# Exploring a nanobody interface with a plasmid killer protein

The target is a plasmid maintenance system killer protein from a Dehalococcoidia bacterium.

Target sequence: MAIRTWGPYVGRRYIERVNILMQVRDFDELADIPPLCFHPLTGDRAGQYAIRLTGQVRLVFALTGPNAVTVEEVVDYHG

Starting nanobody (VHH) sequence: QVQLQESGGGLVQAGGSLRLSCAASGSTSSIKTMGWYRQAPGKEREFVAGIINNVVYYYADSVKGRFTISRDNAKNTVYLQMNSLKPEDTAVYYCAVDEEIFDPEGFEDPDAWSYWGQGTQVTVSS

Predicted structure:
Amino acid sequence: MAIRTWGPYVGRRYIERVNILMQVRDFDELADIPPLCFHPLTGDRAGQYAIRLTGQVRLVFALTGPNAVTVEEVVDYHG
Amino acid sequence: QVQLQESGGGLVQAGGSLRLSCAASGSTSSIKTMGWYRQAPGKEREFVAGIINNVVYYYADSVKGRFTISRDNAKNTVYLQMNSLKPEDTAVYYCAVDEEIFDPEGFEDPDAWSYWGQGTQVTVSS
Repeated sequence: MAIRTWGPYVGRRYIERVNILMQVRDFDELADIPPLCFHPLTGDRAGQYAIRLTGQVRLVFALTGPNAVTVEEVVDYHG
Repeated sequence: QVQLQESGGGLVQAGGSLRLSCAASGSTSSIKTMGWYRQAPGKEREFVAGIINNVVYYYADSVKGRFTISRDNAKNTVYLQMNSLKPEDTAVYYCAVDEEIFDPEGFEDPDAWSYWGQGTQVTVSS
């Protein structure tokens, strides 16, 4: 079982989103799933991407291969 | 019941490379997450790299860009390619596996991992 500091709801969303990442054939397809809010990041995070886990919580990652991502962090945009 | 056997450790000069292997045997069909930890003398065991299937990768900041984790699902084997090695990388390296998907905090918590190998020594000389 994974260790979670975000609570069970964010942990469940993380698992659901990771499963989506494992199922897509092409990461451009993520843009076609509106609840994910898939988008590139800018500034200090240029070259990285985000998808939504819950309201203000995001999974930040880099695309490191045609079928691979490197997770950078889980971040709360609330600040 | 999963047994893990590491190999590929040794002595290497700074700037060199090594590739570690860890073969899993036993009840391996449920393994989702595999990873590497290391322990230097006098220090606590620390996370190095982890992989979920062949899709999700996570690295400790100290090794990012130098180390690459990979996995051969047919052989139930995880690898760690270590490039640009530094004396600070000297440690016993342990592989670990688990049946569940981890978030970053799970990867970095030694108590989250269900199965551990015996370790292989990596020594980087200057």

The site combines the target's N-terminal residues, a helical face running from Tyr14 to Met22, and a strand from Ala68 to Val74. The nanobody's CDR2 loop lies along the strand, while CDR3 meets the helix and N-terminus. Numbering is sequential along each chain, with no antibody scheme applied.

All structures and binding effects here, however plausible, are computed rather than measured. Every change is made in the nanobody, and each mutant is compared with the working design, the best so far.

## 1. Y57T/F102L

The binder's Tyr57 packs against the target's Ala68 and Thr70, while its Phe102 touches Met1 and hydrogen-bonds through its backbone to Tyr14. Where does Y57T/F102L stand relative to the working design?

Far behind, by prediction, with no reliable placement on the target. Two aromatic rings disappear together, so this mutant alone cannot say which matters.

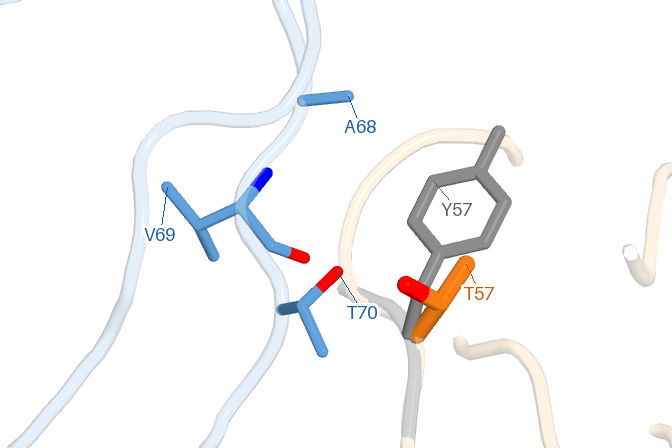
Y57T overlaid on the earlier pose near Ala68, Val69 and Thr70, with the old side chain gray, the new one orange and target residues blue. In every panel, a dashed line is a polar contact in that particular model; only those that persist from model to model count as bonds in the text.

## 2. F102L

Would F102L alone, replacing the ring that rests on the target's Met1, compromise the hold?

Yes, severely: the prediction no longer settles on a trustworthy complex. Leucine is hydrophobic too, but in this design it may lack the ring's broad packing surface.

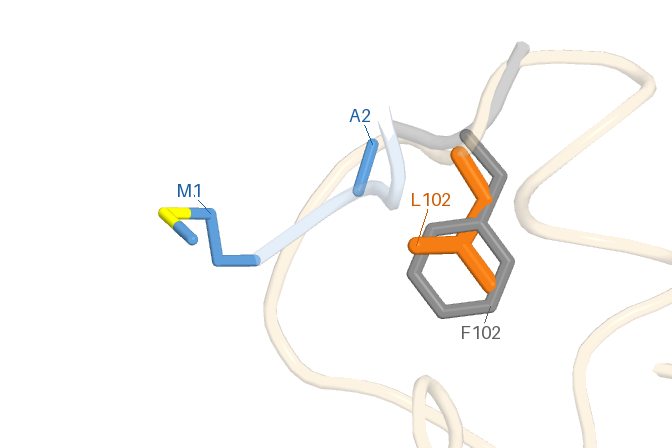
F102L overlaid on the earlier pose near the target's Met1 and Ala2.

## 3. Y57T

Besides its side-chain packing, Tyr57 forms backbone hydrogen bonds with the target's Val69 and Val71. Would Y57T alone be worth keeping?

No, predicted binding declines. Threonine preserves those bonds and adds others to Thr70 and the Val69 backbone, but the packing is gone. The new polar contacts apparently cannot replace a ring lying across the strand.

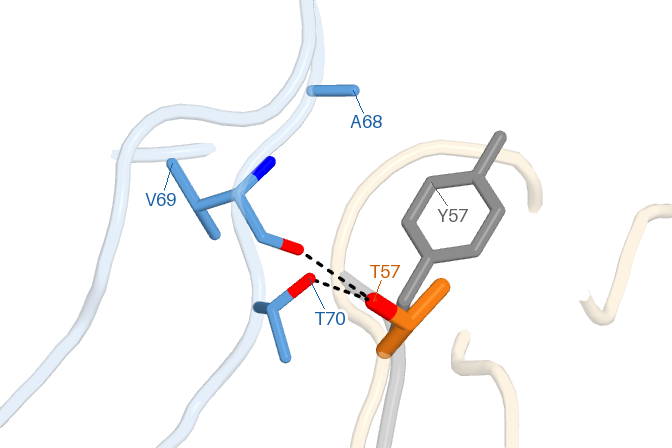
Y57T beside the target's Ala68, Val69 and Thr70.

## 4. Y57R/E100G

Tyr57 covers the target's strand, and the binder's Glu100 packs against Met1 and hydrogen-bonds to its backbone. Does Y57R/E100G favour or disfavour binding?

It is predicted to disfavour it strongly, leaving no dependable pose. Arginine brings charge to an uncharged patch and glycine removes a side chain altogether; either could be responsible.

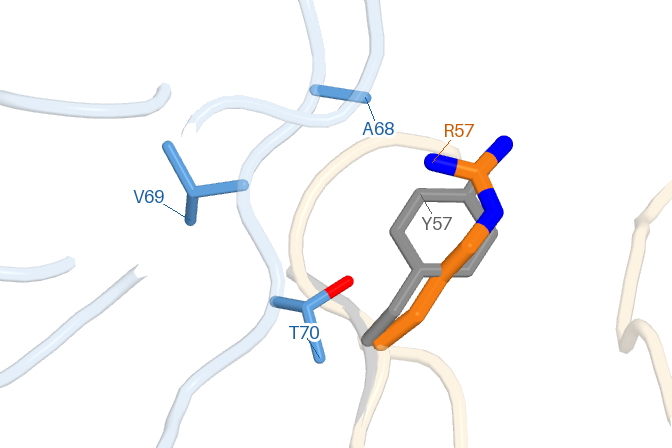
Y57R overlaid on the earlier pose near the target's Ala68, Val69 and Thr70.

## 5. Y58N/D103Q

The binder's Tyr58 rests on the target's Val71, and its Asp103 on Tyr14. Does Y58N/D103Q raise, lower or preserve binding?

It lowers predicted binding sharply, and no convincing complex emerges. Small, polar asparagine seems a poor cover for valine, though its effect cannot be separated from the glutamine's.

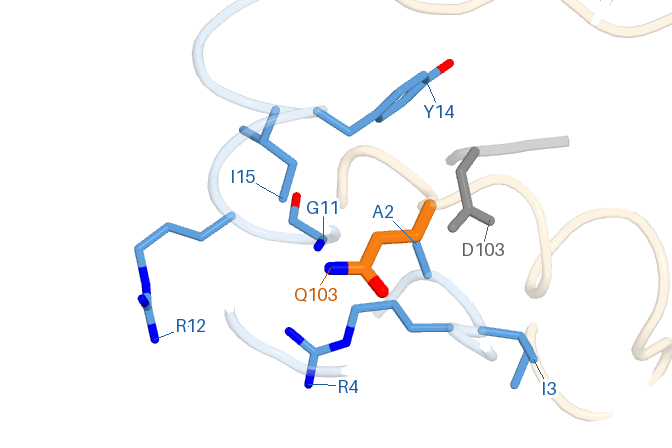
D103Q overlaid on the earlier pose near target residues including Ala2, Gly11 and Tyr14.

## 6. D111G

Asp111, in CDR3, has no lasting contact with the target. Would D111G be an upgrade?

No, a predicted downgrade. Glycine makes no steady contact either, but the pose shifts: the binder's Tyr58 meets Met1 and its Glu108 meets Ile3, while Phe102 leaves Met1. Perhaps the aspartate helps hold the loop's shape.

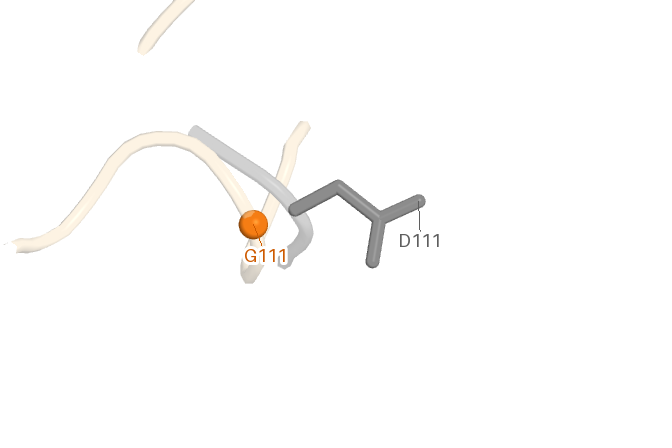
D111G, with no target residue close enough to draw.

## 7. D103M

Asp103 packs only against the target's Tyr14. Where does D103M stand against the working design?

Ahead, in the prediction, and it becomes the working design. Methionine reaches the target's Trp6 and Val74 as well as Tyr14, and its flexible, nonpolar chain probably suits this hydrophobic pocket better than a short carboxylate. Elsewhere, the binder's Val56 meets Val18, its Glu105 hydrogen-bonds to Trp6, and its Phe102 loses Met1.

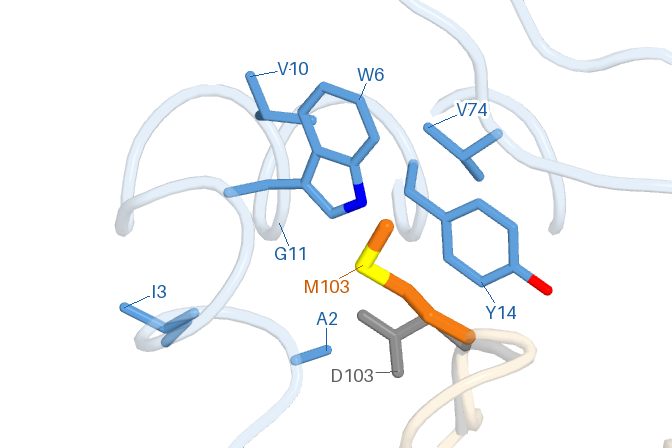
D103M among target residues including Trp6, Tyr14 and Val74.

## 8. V55D/Y57K

The binder's Val55 packs against the target's Leu21 and Met22, and Tyr57 spans Ala68 to Thr70. Would V55D/Y57K compromise the hold?

Yes, the predicted loss is large, with no credible pose. Both changes put charges against largely nonpolar surfaces, where shedding water is likely to be costly.

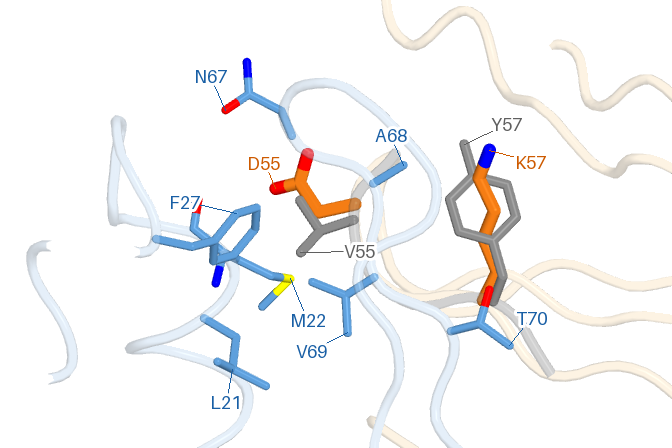
V55D/Y57K near target residues including Leu21, Met22, Val69 and Thr70.

## 9. F102L

With Met103 in place, Phe102 retains just its backbone hydrogen bond to the target's Tyr14. Would F102L be worth keeping now?

Not especially; predicted binding barely changes, and phenylalanine stays. Leucine keeps the backbone bond. This change was very costly in the starting design, so Met103 may have made the loop less dependent on the ring.

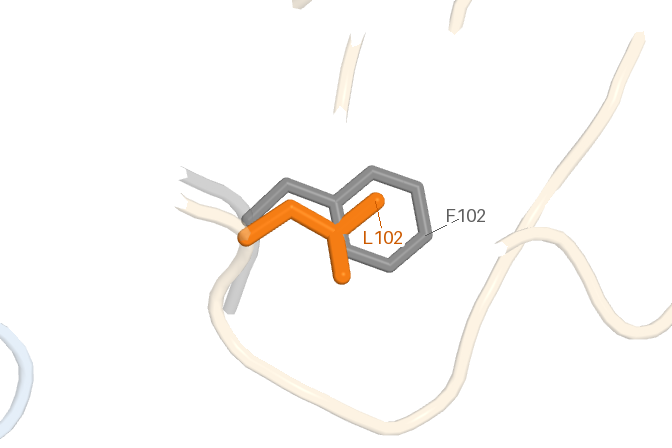
F102L, with no target residue near enough to show.

## 10. G106A/D109N

In CDR3, Gly106 makes no steady target contact and Asp109 only grazes the target's Met1. Does G106A/D109N favour or disfavour binding?

Neither, as modelled, and it is not adopted. The new residues make no lasting contacts, which suggests that these positions tolerate modest changes.

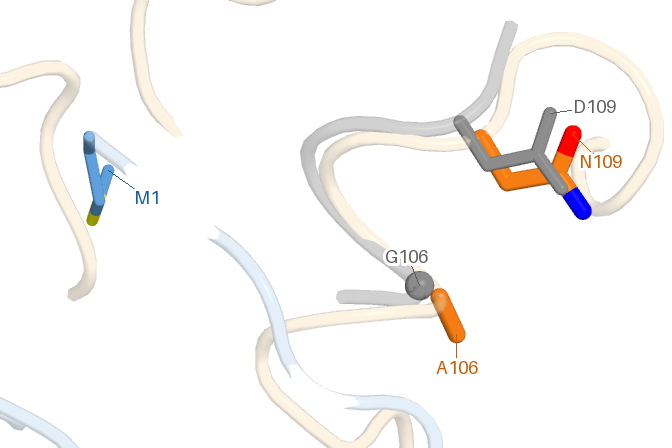
G106A/D109N near the target's Met1.

## 11. M103L

Met103 sits among the target's Trp6, Tyr14 and Val74. Does M103L raise, lower or preserve binding?

It lowers predicted binding. Leucine touches only Tyr14. Being hydrophobic is evidently not enough: the shorter, branched chain seems unable to reach the rest of the pocket.

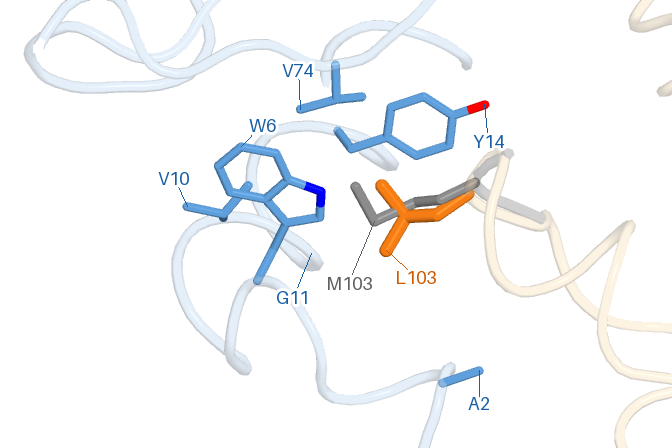
M103L among target residues including Trp6, Tyr14 and Val74.

## 12. I101V/M103F

The binder's Ile101 lies on the target's Tyr14, Ile15 and Val18, and Met103 fills the neighbouring pocket. Would I101V/M103F be an upgrade?

No, a large predicted downgrade. Valine loses Ile15, while phenylalanine keeps methionine's partners and adds Ala2, Thr5 and Gly11. The binder's Phe102 regains Met1, but its Val56 leaves Val18. The rigid ring may crowd the pocket, or the trimmed helix contact may matter; touching more residues does not guarantee a better fit.

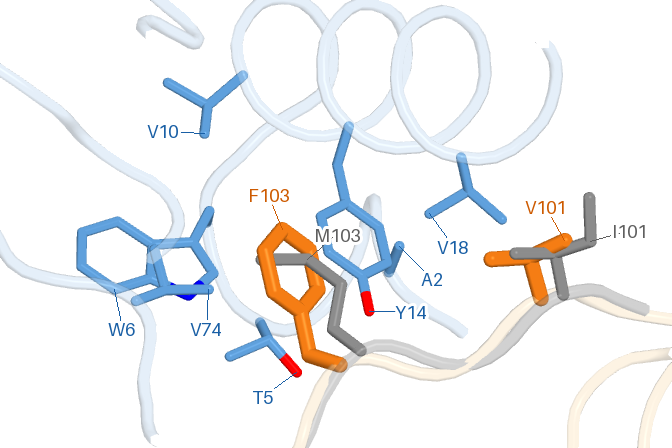
I101V/M103F near target residues including Trp6, Tyr14, Val18 and Val74.

## 13. Y58S

Tyr58 packs against the target's Val71. Where does Y58S stand relative to the working design?

Far behind, with the computed complex too uncertain to read. This change isolates the position and echoes the Y58N/D103Q result. Small polar side chains probably cannot cover Val71 as the ring does.

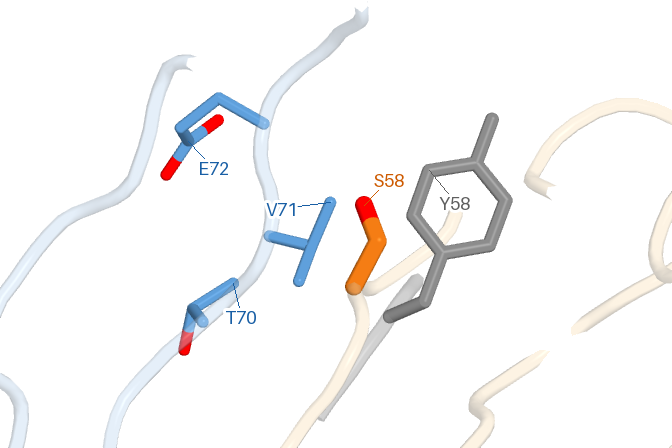
Y58S near the target's Thr70, Val71 and Glu72.

## 14. I101L/E105D

Ile101 contacts the target's Tyr14, Ile15 and Val18, while the binder's Glu105 touches Thr5 and hydrogen-bonds to Trp6. Would I101L/E105D compromise the hold?

Unlikely; the predicted hold stays about the same, and the working design stands. Leucine loses Tyr14 but keeps Ile15 and Val18. Aspartate packs against Arg4 and hydrogen-bonds to the Thr5 backbone. Both changes conserve chemistry, which may explain the tolerance.

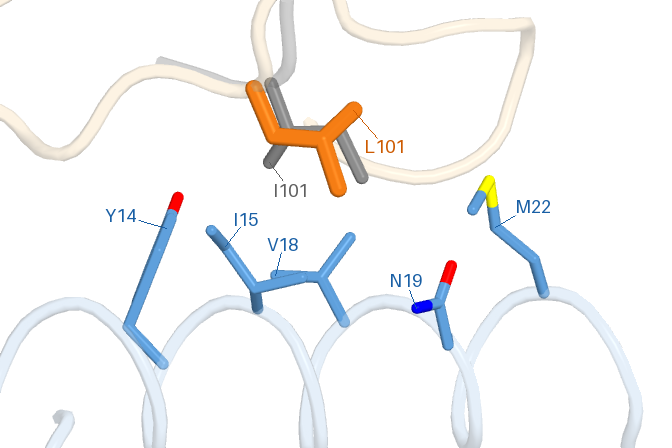
I101L beside the target's Tyr14, Ile15, Val18, Asn19 and Met22.

## 15. Y57P/I101T

Tyr57 pairs its backbone with the target's strand, and Ile101 covers the helix. Would Y57P/I101T be worth keeping?

No, predicted binding falls steeply and no reliable pose remains. Proline lacks the backbone NH used in strand pairing, and threonine brings a hydroxyl to a hydrophobic face. Both could contribute.

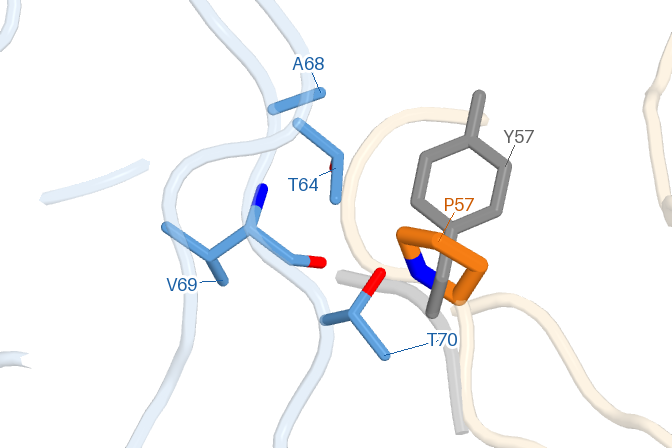
Y57P overlaid on the earlier pose near the target's Thr64, Ala68, Val69 and Thr70.

## 16. N53G/A112S

The binder's Asn53 packs against the target's Met22, and its Ala112 makes no steady target contact. Does N53G/A112S favour or disfavour binding?

It favours predicted binding, and both changes join Met103 in the working design. Gly53 only brushes Met22, and Ser112 only brushes Met1. The binder's Ile52 now packs against Met22, while its Val56 leaves Val18. Glycine may let CDR2 settle closer to the helix, but neither change is tested alone.

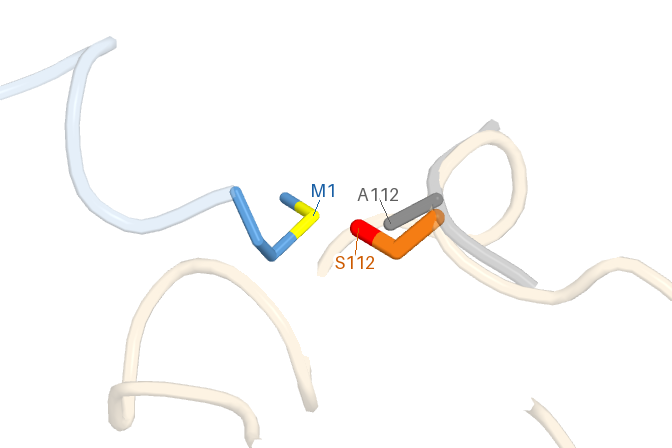
A112S near the target's Met1.

## 17. N54H/M103Y

The binder's Asn54 skims the target's Asn67, and Met103 now contacts Ala2, Trp6, Tyr14 and Val74. Does N54H/M103Y raise, lower or preserve binding?

It lowers predicted binding greatly. Histidine still only skims Asn67, whereas tyrosine touches Gly11 and Tyr14 and loses the rest of the pocket. A poorly fitting ring is the likelier cause, though the pair leaves that unproven.

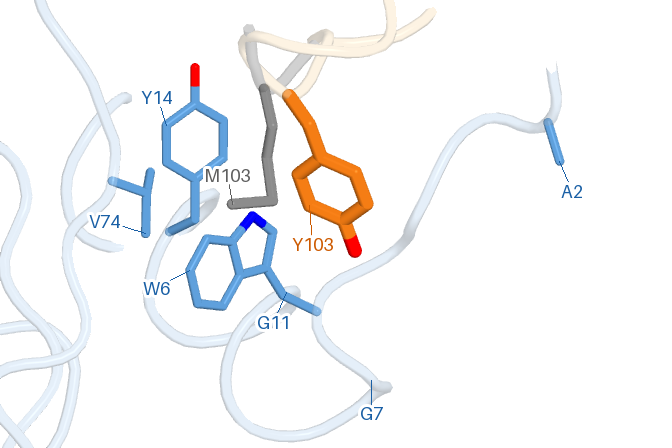
M103Y among target residues including Trp6, Gly11, Tyr14 and Val74.

## 18. V55W

Val55 nestles against the target's Leu21, Met22 and Phe27, with a backbone hydrogen bond to Val69. Would V55W be an upgrade?

No, a downgrade in the prediction. Tryptophan keeps Met22 and the backbone bond but trades Leu21 and Phe27 for Asn67. The binder's Val56 and Tyr57 stop packing against Val69, with Val56 turning to Val18 and Met22. The indole is probably too bulky for this recess.

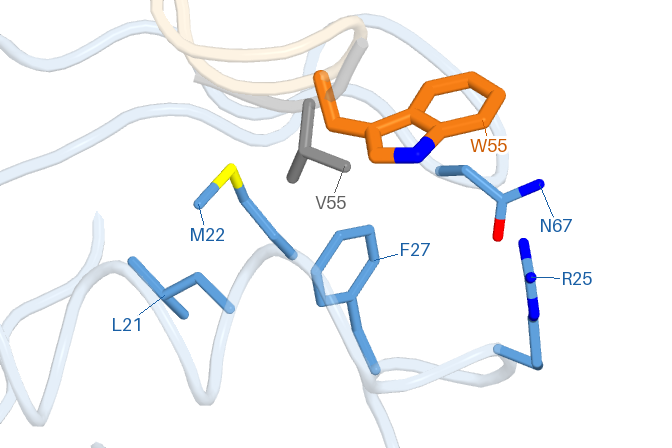
V55W near the target's Leu21, Met22, Arg25, Phe27 and Asn67.

## 19. I52V/P104F

The binder's Ile52 packs against the target's Val18 and Met22, and its Pro104 against Val71. Where does I52V/P104F stand against the working design?

Far behind, by prediction. Valine loses Val18, phenylalanine contacts Glu73 and Val74 instead of Val71, and the binder's Ile101 leaves Tyr14. Reduced helix coverage or the loss of proline's constraint on the loop could each explain it.

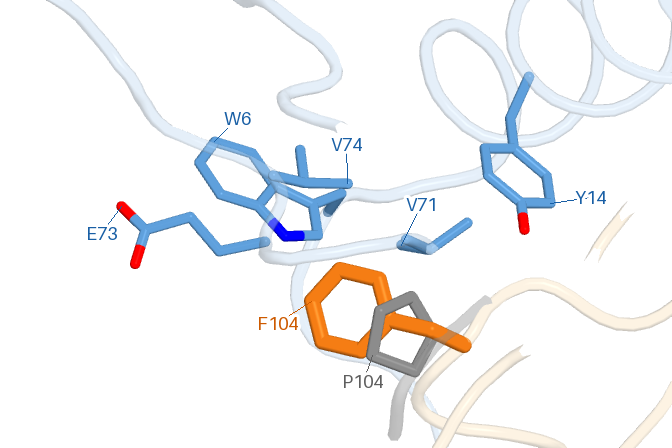
P104F near the target's Trp6, Tyr14, Val71, Glu73 and Val74.

## What this target wants

The best design carries N53G/D103M/A112S. It is predicted to bind far better than the start, with moderate confidence in the modelled interface.

Final sequence: QVQLQESGGGLVQAGGSLRLSCAASGSTSSIKTMGWYRQAPGKEREFVAGIIGNVVYYYADSVKGRFTISRDNAKNTVYLQMNSLKPEDTAVYYCAVDEEIFMPEGFEDPDSWSYWGQGTQVTVSS

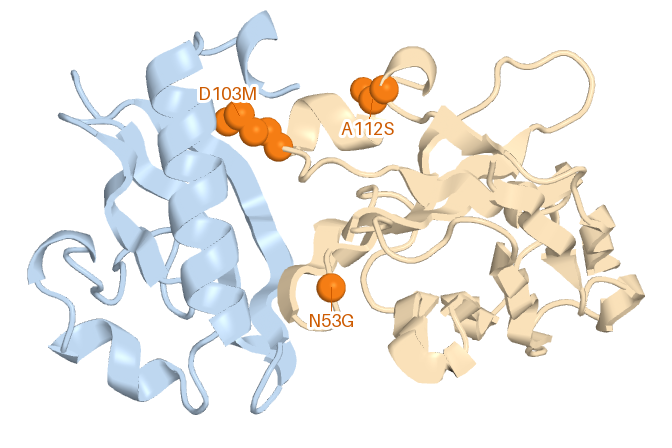
The final complex, with the target pale blue, the binder pale orange and side chains that differ from the start as orange spheres.

The predictions favour a CDR2 that pairs its backbone with the target's Val69 and Val71 and keeps tyrosines at binder positions 57 and 58 over the strand. Position 55 suits a compact hydrophobic residue against Leu21, Met22 and Phe27. The target's helix is best covered by Ile52 and by isoleucine or leucine at 101. Gly53 and Ser112 are favoured as a pair.

In CDR3, methionine is the best residue tried at 103, reaching the target's Trp6, Tyr14 and Val74. With it present, position 102 accepts leucine, and 105, 106 and 109 appear to tolerate conservative changes. Pro104 is best left against Val71. At the rim, the binder's Lys64 and Asp109 form modelled salt bridges with the target's Glu72 and Arg4.

The predictions argue against small polar replacements for the two tyrosines, against extra bulk at 55, and against glycine at 111, even though that position makes no steady contact. Charges or proline along the paired strand and rings at 103 also look risky, although these were tried only alongside other changes.